Our target is the foldase protein PrsA from Eubacteriales: MENKVLAVAAGNEITEKDLSAIISRYPQEQRATLQNEVQKKQLIEQLISFELMSKFGKEIGLNETQEYKEAMENISKEVITSMAINKVLADVTVTDEEVKNYYDNNKEAFSSPATVSARHILVETEEEAKNAKEEISNGSISFGDAAMKYSTCPSNQQGGNLGEFSKGMMVPEFEEAAFNAEIGKITEPVKTQFGYHLIVVDAKNEASVKSFEEVKSNVLNELLKQNQHTKYDQMLKELEGKYGVERK

And here is the 72-residue minibinder we started from: MRKTQFELFKEFNKMSKEERVDFLKSLLESRFPGDKDNPQYKLFYKKIKEYAKNGDEDLAKELLFFLLPKPN

Computed backbone of the complex, before any changes:
Amino acid sequence: MENKVLAVAAGNEITEKDLSAIISRYPQEQRATLQNEVQKKQLIEQLISFELMSKFGKEIGLNETQEYKEAMENISKEVITSMAINKVLADVTVTDEEVKNYYDNNKEAFSSPATVSARHILVETEEEAKNAKEEISNGSISFGDAAMKYSTCPSNQQGGNLGEFSKGMMVPEFEEAAFNAEIGKITEPVKTQFGYHLIVVDAKNEASVKSFEEVKSNVLNELLKQNQHTKYDQMLKELEGKYGVERK
Amino acid sequence: MRKTQFELFKEFNKMSKEERVDFLKSLLESRFPGDKDNPQYKLFYKKIKEYAKNGDEDLAKELLFFLLPKPN
Repeated sequence: MENKVLAVAAGNEITEKDLSAIISRYPQEQRATLQNEVQKKQLIEQLISFELMSKFGKEIGLNETQEYKEAMENISKEVITSMAINKVLADVTVTDEEVKNYYDNNKEAFSSPATVSARHILVETEEEAKNAKEEISNGSISFGDAAMKYSTCPSNQQGGNLGEFSKGMMVPEFEEAAFNAEIGKITEPVKTQFGYHLIVVDAKNEASVKSFEEVKSNVLNELLKQNQHTKYDQMLKELEGKYGVERK
Repeated sequence: MRKTQFELFKEFNKMSKEERVDFLKSLLESRFPGDKDNPQYKLFYKKIKEYAKNGDEDLAKELLFFLLPKPN
């Protein structure tokens, strides 16, 4: 049956076509849920309620009020404004070459840097660092316990744990030692402005770069948004010149 | 719950020198609340004052890295 009457409210027919039109206004992922018979009945009751209240509102003259007329003017303005914006933006595109050039020129945006996870012990003198390293190497104390005992850095409370870090987060001397260190091997003493460090690297993560194919769709969408924004701003400048603007 | 070490470094790098000094002092106070006689507090406070005076970017990195909370 192509357009079955589902209810009559205030002398107006509510049809399957009316129900379908309301469902089509919902996000697509919700529409399957709304095909349930219980949900359909709830939507029909909403449609009935709208018909009853609409008739009542007209009967008491709300559509003749200044408030109603102003609301309708505002809605009309919103509709035509949205349609105009969509018209302006309708022909905005991004070429495949633009997407490829963006990727090739901005590869850092698609990369993850190499990182290390490390522990350290900070002491005042090189001799202190060498003595601590010897104690750890000969098994007299663990690295973590030596950090708690000797280190002047607050990280001593976590056994010298520095967490995961990338290049650029630490001074060059420390960074070079950490990133070149063999996992599990305590470095020679490393001098910084705070004194001498012993470093042990517990893990290394290699740098990686997302392929063009992985990011192509996201780059296209981002560039499209940028081109649309540019077009919108250009059109606004043209319209300001055409119609005039006075800011107070 | 907590911003990562990477996120905090990015935010710190965007700060002015005056904002960085204030941030570093707040981290130091958080590490050693009410314990200004602690040798570690005195050392880091002195280094923060050096940074405030000379604007040494390497000193700022070292200060931030060591004062940030670390995992157990």

Let me walk you through the site. The binder's fourth helix lay across a largely hydrophobic surface that included the target's Leu162, Met170 and Phe194. Its first helix met the target around Glu164 and Met169, while its middle section reached the target's Thr152 and Pro154.

None of these binders was made or tested; every structure and outcome is a prediction. Each round put one substitution into the best binder so far, which I'll call the parent.

## Round 1: Asp56 to Ser

The Asp56 to Ser variant was predicted to bind about as strongly as the parent, which stayed. This loop position lost its hydrogen bond to the target's Gln193, but the binder's Glu62 picked one up with the same residue, perhaps compensating.

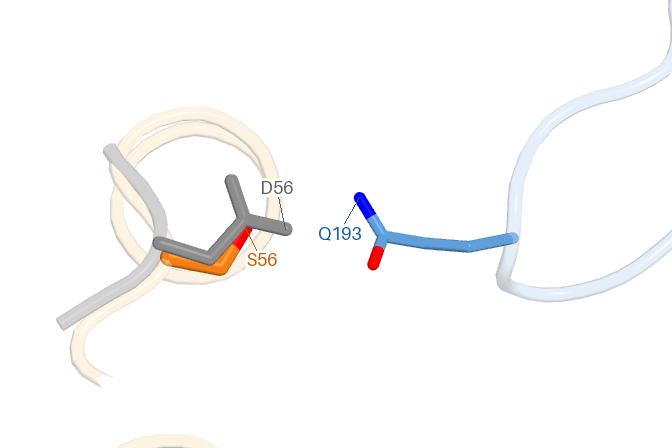
Asp56 to Ser, with the old side chain in gray, the new one in orange and the target's Gln193 in blue. Dashes in these pictures mark polar contacts in a single prediction; some don't hold up in repeat predictions, and the text doesn't count them.

## Round 2: Leu63 to Met

If I had to sum up the prediction for Leu63 to Met in a word, it'd be neutral. Both side chains rested against the target's Phe194 from the fourth helix, so either hydrophobic shape apparently served. The parent kept leucine.

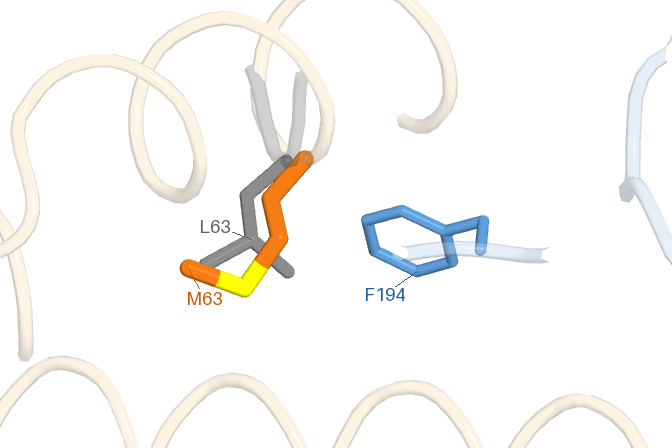
Leu63 to Met, beside the target's Phe194.

## Round 3: Arg31 to Ser

Per the model, Arg31 to Ser probably did not alter affinity, and it wasn't kept. Arginine, in the second helix, had leaned on the target's Pro154; serine only grazed that residue and Gln157. A long side chain seemed dispensable here.

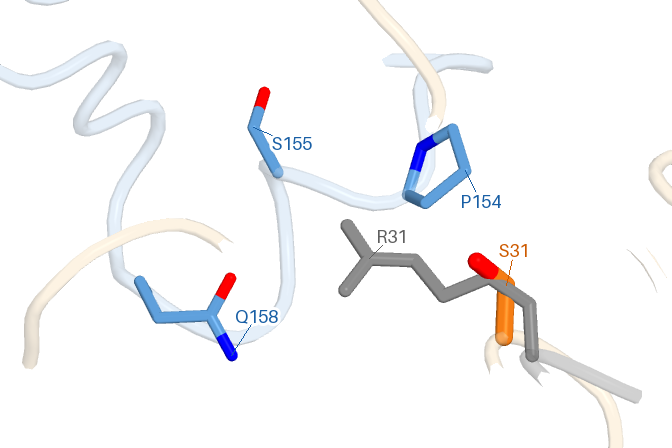
Arg31 to Ser, near the target's Pro154, Ser155 and Gln158.

## Round 4: Gln40 to Tyr

It would seem that Gln40 to Tyr left predicted affinity lower, so glutamine stayed. From the third helix, tyrosine still touched the target's Thr152 and added a hydrogen bond to the backbone of Ser151. Those contacts don't explain the loss, though the bulky ring may have fitted awkwardly.

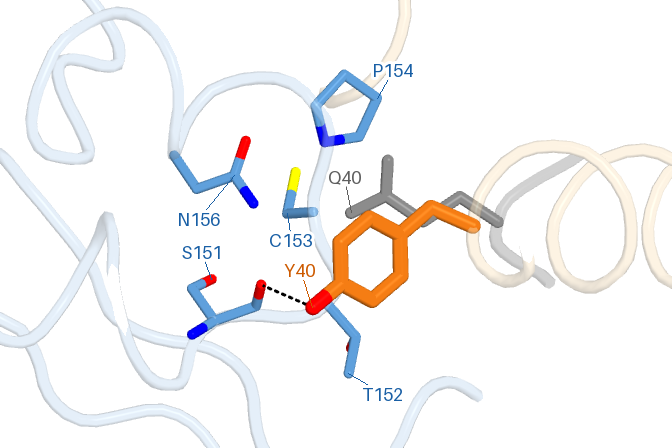
Gln40 to Tyr, with the target's Ser151, Thr152 and Pro154.

## Round 5: Lys70 to Trp

Next came Lys70 to Trp, and its computed consequence for binding was a loss. In the binder's tail, tryptophan retained lysine's contact with the target's Leu162 and added Asn161. However, the binder's Gln5 and Phe6 lost contacts with the target's Glu164, and Phe6 also left Thr115. Accommodating the large ring may have disturbed the first helix. Lysine stayed.

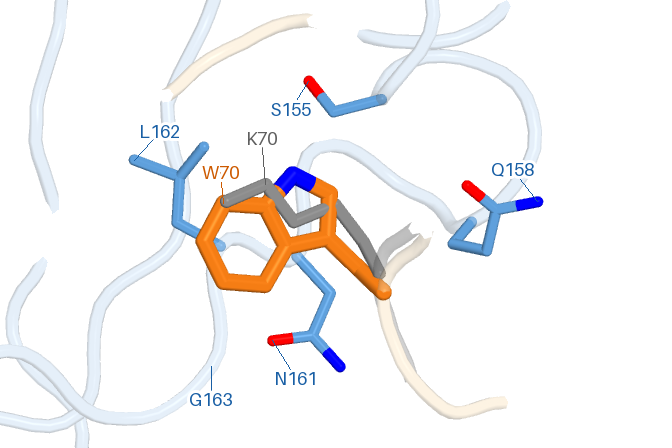
Lys70 to Trp, against the target's Asn161, Leu162 and Gly163.

## Round 6: Glu62 to Met

Applied to this binder, Glu62 to Met was predicted to benefit binding, and it became the parent. Glutamate, in the fourth helix, had hydrogen-bonded to the target's Thr192 while lying against Met170 and Phe194. Methionine gave up that bond and touched the target's Val171, Thr192 and Phe194.

Why might that help? Burying a charge means stripping away its water, a cost the hydrogen bond may not have repaid. Methionine offers similar reach without the charge.

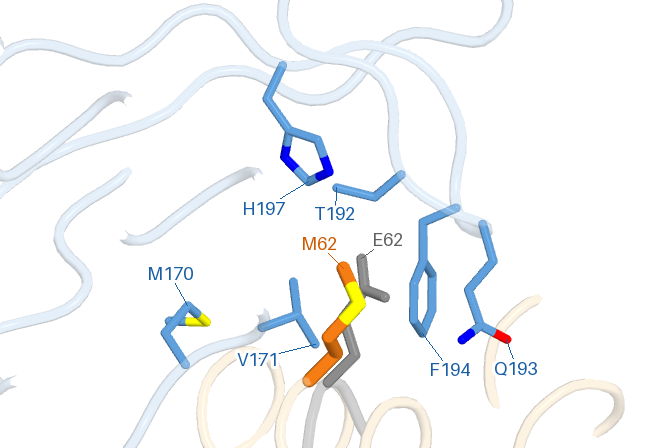
Glu62 to Met, among the target's Met170, Val171, Thr192 and Phe194.

## Round 7: Gln5 to Asn

The Gln5 to Asn variant was expected to bind about as well as its parent, and wasn't carried forward. The shorter amide still reached from the first helix to hydrogen-bond with the target's backbone at Leu162 and Glu164, which probably explains the tolerance.

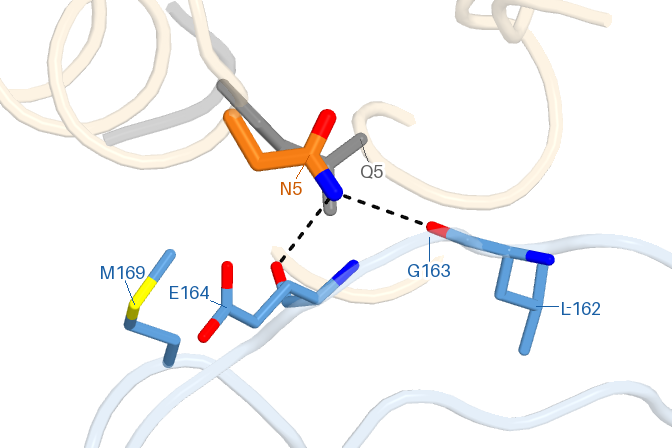
Gln5 to Asn, facing the target's Leu162, Gly163 and Glu164.

## Round 8: Gln40 to Ile

For Gln40 to Ile, my one-word summary of the prediction would be better. In this parent, glutamine had hydrogen-bonded to the target's Asn156 and the backbone of Ser151 and Cys153. Isoleucine instead nestled against the target's Thr152, Cys153 and Pro154. Remembering tyrosine, I'd infer that this spot preferred compact nonpolar packing to hydrogen bonds or a large ring. Ile40 joined Met62 in the parent.

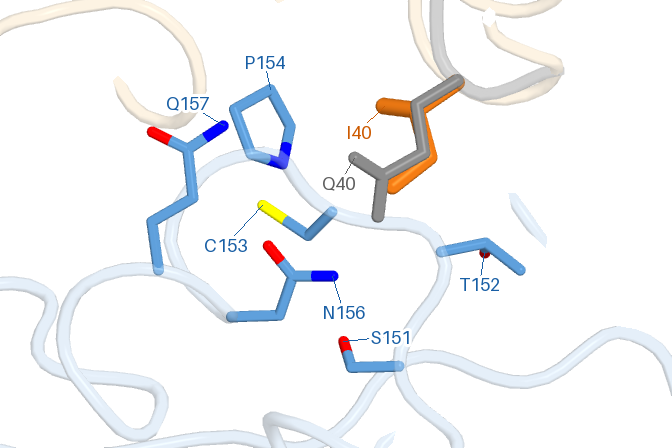
Gln40 to Ile, alongside the target's Thr152, Cys153, Pro154 and Asn156.

## Round 9: Phe65 to Met

According to the model, Phe65 to Met probably boosted affinity, and it was carried forward. The ring had reached from the fourth helix to the target's Leu162, Phe165 and Met170; methionine settled against Met169 and Met170. A flexible chain may have fitted those methionines better. The binder's Arg31 also gained hydrogen bonds to the target's Gln157, so the benefit may not have been purely local.

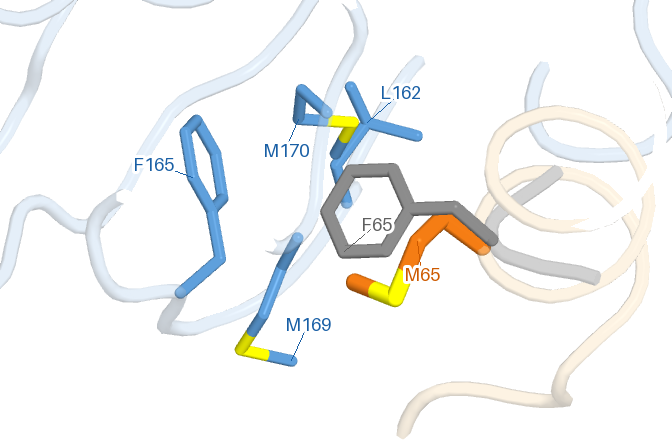
Phe65 to Met, with the target's Leu162, Phe165, Met169 and Met170.

## Round 10: Phe6 to Met

Phe6 to Met seemed to leave modelled affinity where it was, so phenylalanine stayed. In the first helix, methionine held on to the target's Thr115 and Met169 but let go of Glu164, Phe165 and Ser166. The ring's wider footprint was apparently not essential.

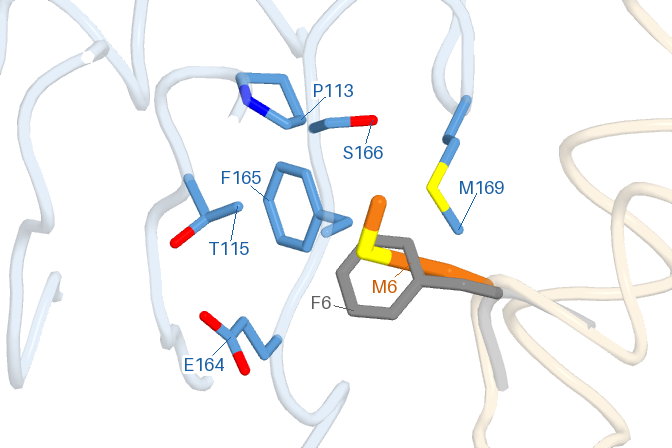
Phe6 to Met, near the target's Thr115, Phe165 and Met169.

## Round 11: Asp37 to Glu

And Asp37 to Glu? It made no real difference to predicted binding, and the parent stood. Neither acid made lasting contact with the target from this loop, and the charge was unchanged.

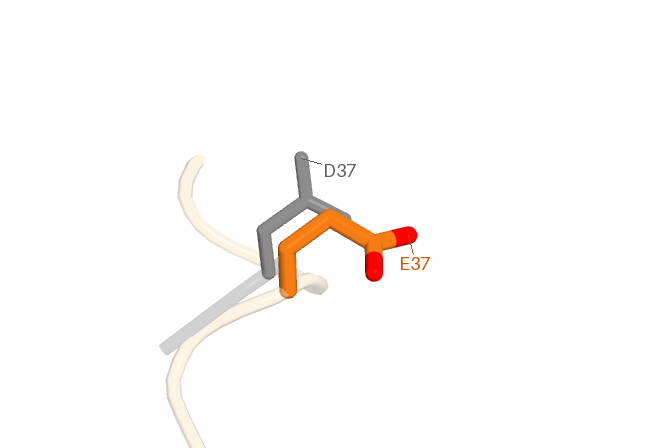
Asp37 to Glu, with no target residue close enough to show.

## Round 12: Phe66 to His

Phe66 to His was predicted to be severely detrimental to binding, and was discarded. From the fourth helix, phenylalanine had sat among the target's His120, Cys153, Leu162, Phe194 and His197. Histidine no longer reached Leu162 or His197, and the binder's Arg31 lost its bonds to the target's Gln157. A smaller, more polar ring probably filled this pocket poorly and cost more to bury.

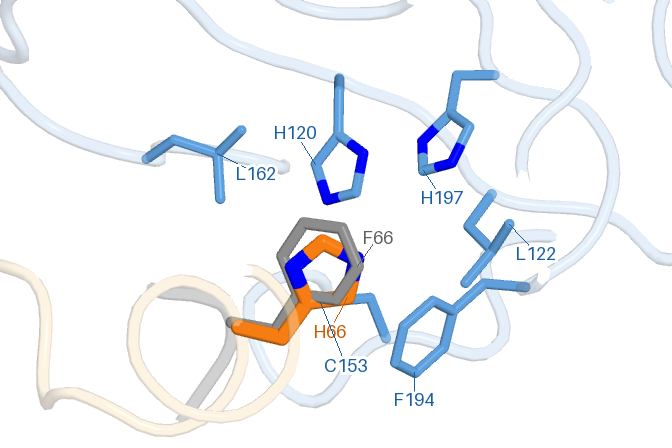
Phe66 to His, among the target's His120, Cys153, Leu162, Phe194 and His197.

## Round 13: Leu67 to Asp

The Leu67 to Asp variant was computed to bind far less strongly, so leucine stayed. Leucine had pressed against the target's Pro154, which aspartate scarcely reached. Along the same helix, the binder's Met62 lost the target's Met170 and Phe174, though it regained Thr192. I suspect a short, charged side chain suited this nonpolar spot badly and unsettled the helix's fit.

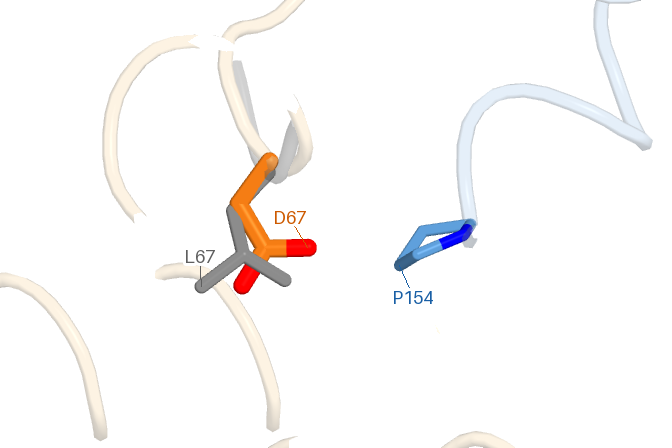
Leu67 to Asp, beside the target's Pro154.

## Round 14: Arg2 to Pro

In a word, the prediction for Arg2 to Pro was neutral, and the parent was retained. Neither residue steadily engaged the target from the binder's opening loop, which may be why losing a charge and stiffening the backbone mattered little.

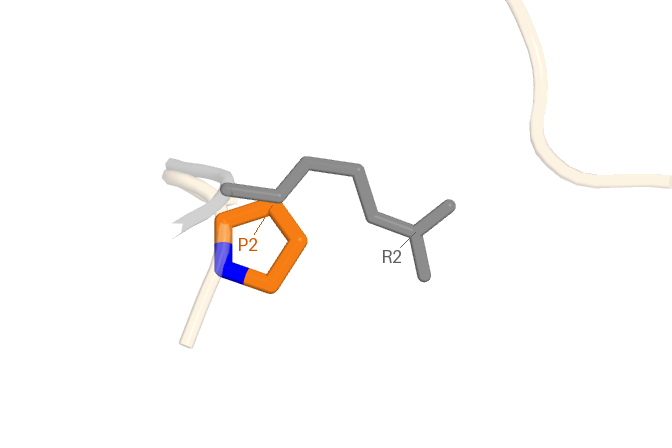
Arg2 to Pro, with no target residue near enough to draw.

## Round 15: Leu43 to Arg

As modelled, Leu43 to Arg probably left affinity unchanged, and it wasn't adopted. Leucine, in the third helix, had only brushed the target's Thr152. Arginine hydrogen-bonded to that residue and to the backbone of the target's Phe194. Those bonds may merely have replaced ones made with water.

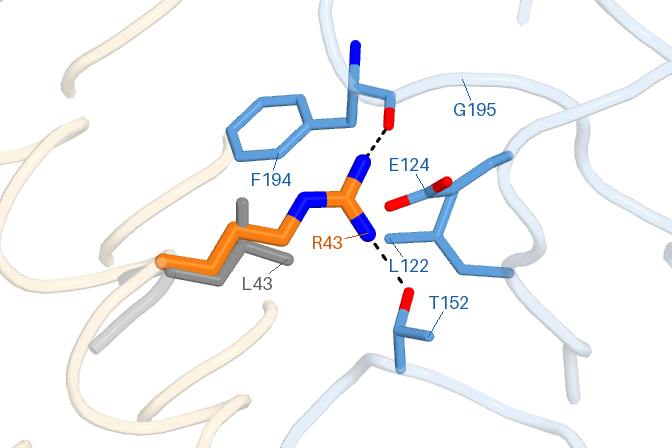
Leu43 to Arg, with the target's Thr152 and Phe194.

## Round 16: Arg31 to Leu

It appeared that Arg31 to Leu left predicted affinity about level, so arginine stayed. Leucine kept the contact with the target's Pro154 but gave up hydrogen bonds to Gln157 and Gln158. Together with the earlier serine result, that suggested arginine's polar contacts contributed little overall.

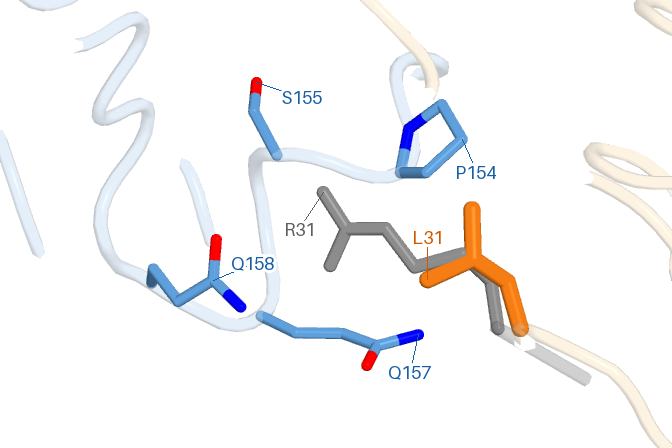
Arg31 to Leu, near the target's Pro154, Gln157 and Gln158.

## What this target wants

The best design carried Glu62 to Met, Gln40 to Ile and Phe65 to Met. It was predicted to bind far better than the starting binder, and its interface was modelled with confidence.

Here is its sequence: MRKTQFELFKEFNKMSKEERVDFLKSLLESRFPGDKDNPIYKLFYKKIKEYAKNGDEDLAKMLLMFLLPKPN

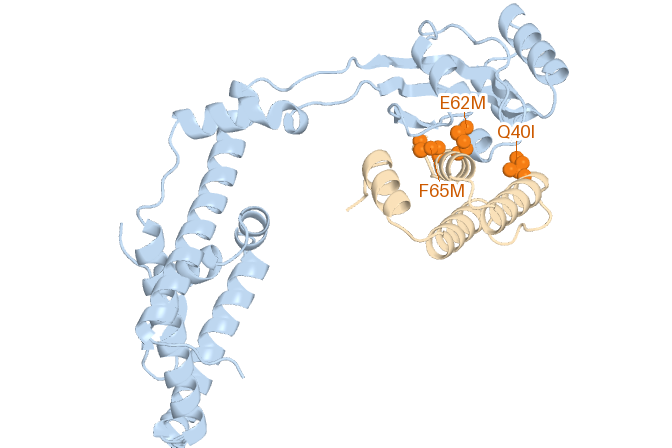
The final complex, with the target in pale blue, the binder in pale orange and its Ile40, Met62 and Met65 side chains as orange spheres.

So what should you take away? The predictions favored a hydrophobic face on the binder's fourth helix. That meant phenylalanine at 66 for the pocket by the target's His120 and Leu162, leucine at 67 against the target's Pro154, and flexible methionines at 62 and 65 around the target's Met170. They also favored a compact nonpolar side chain at binder position 40.

Around that core there was some latitude: either amide served at binder position 5, and methionine could stand in at 6 or 63. Positions 2, 31, 37, 43 and 56 tolerated what was tried.

The predictions argued against an acid at 62 or 67, histidine at 66, and bulky rings at 40, 65 or 70. On this surface, they favored well-fitted nonpolar packing over simply adding hydrogen bonds.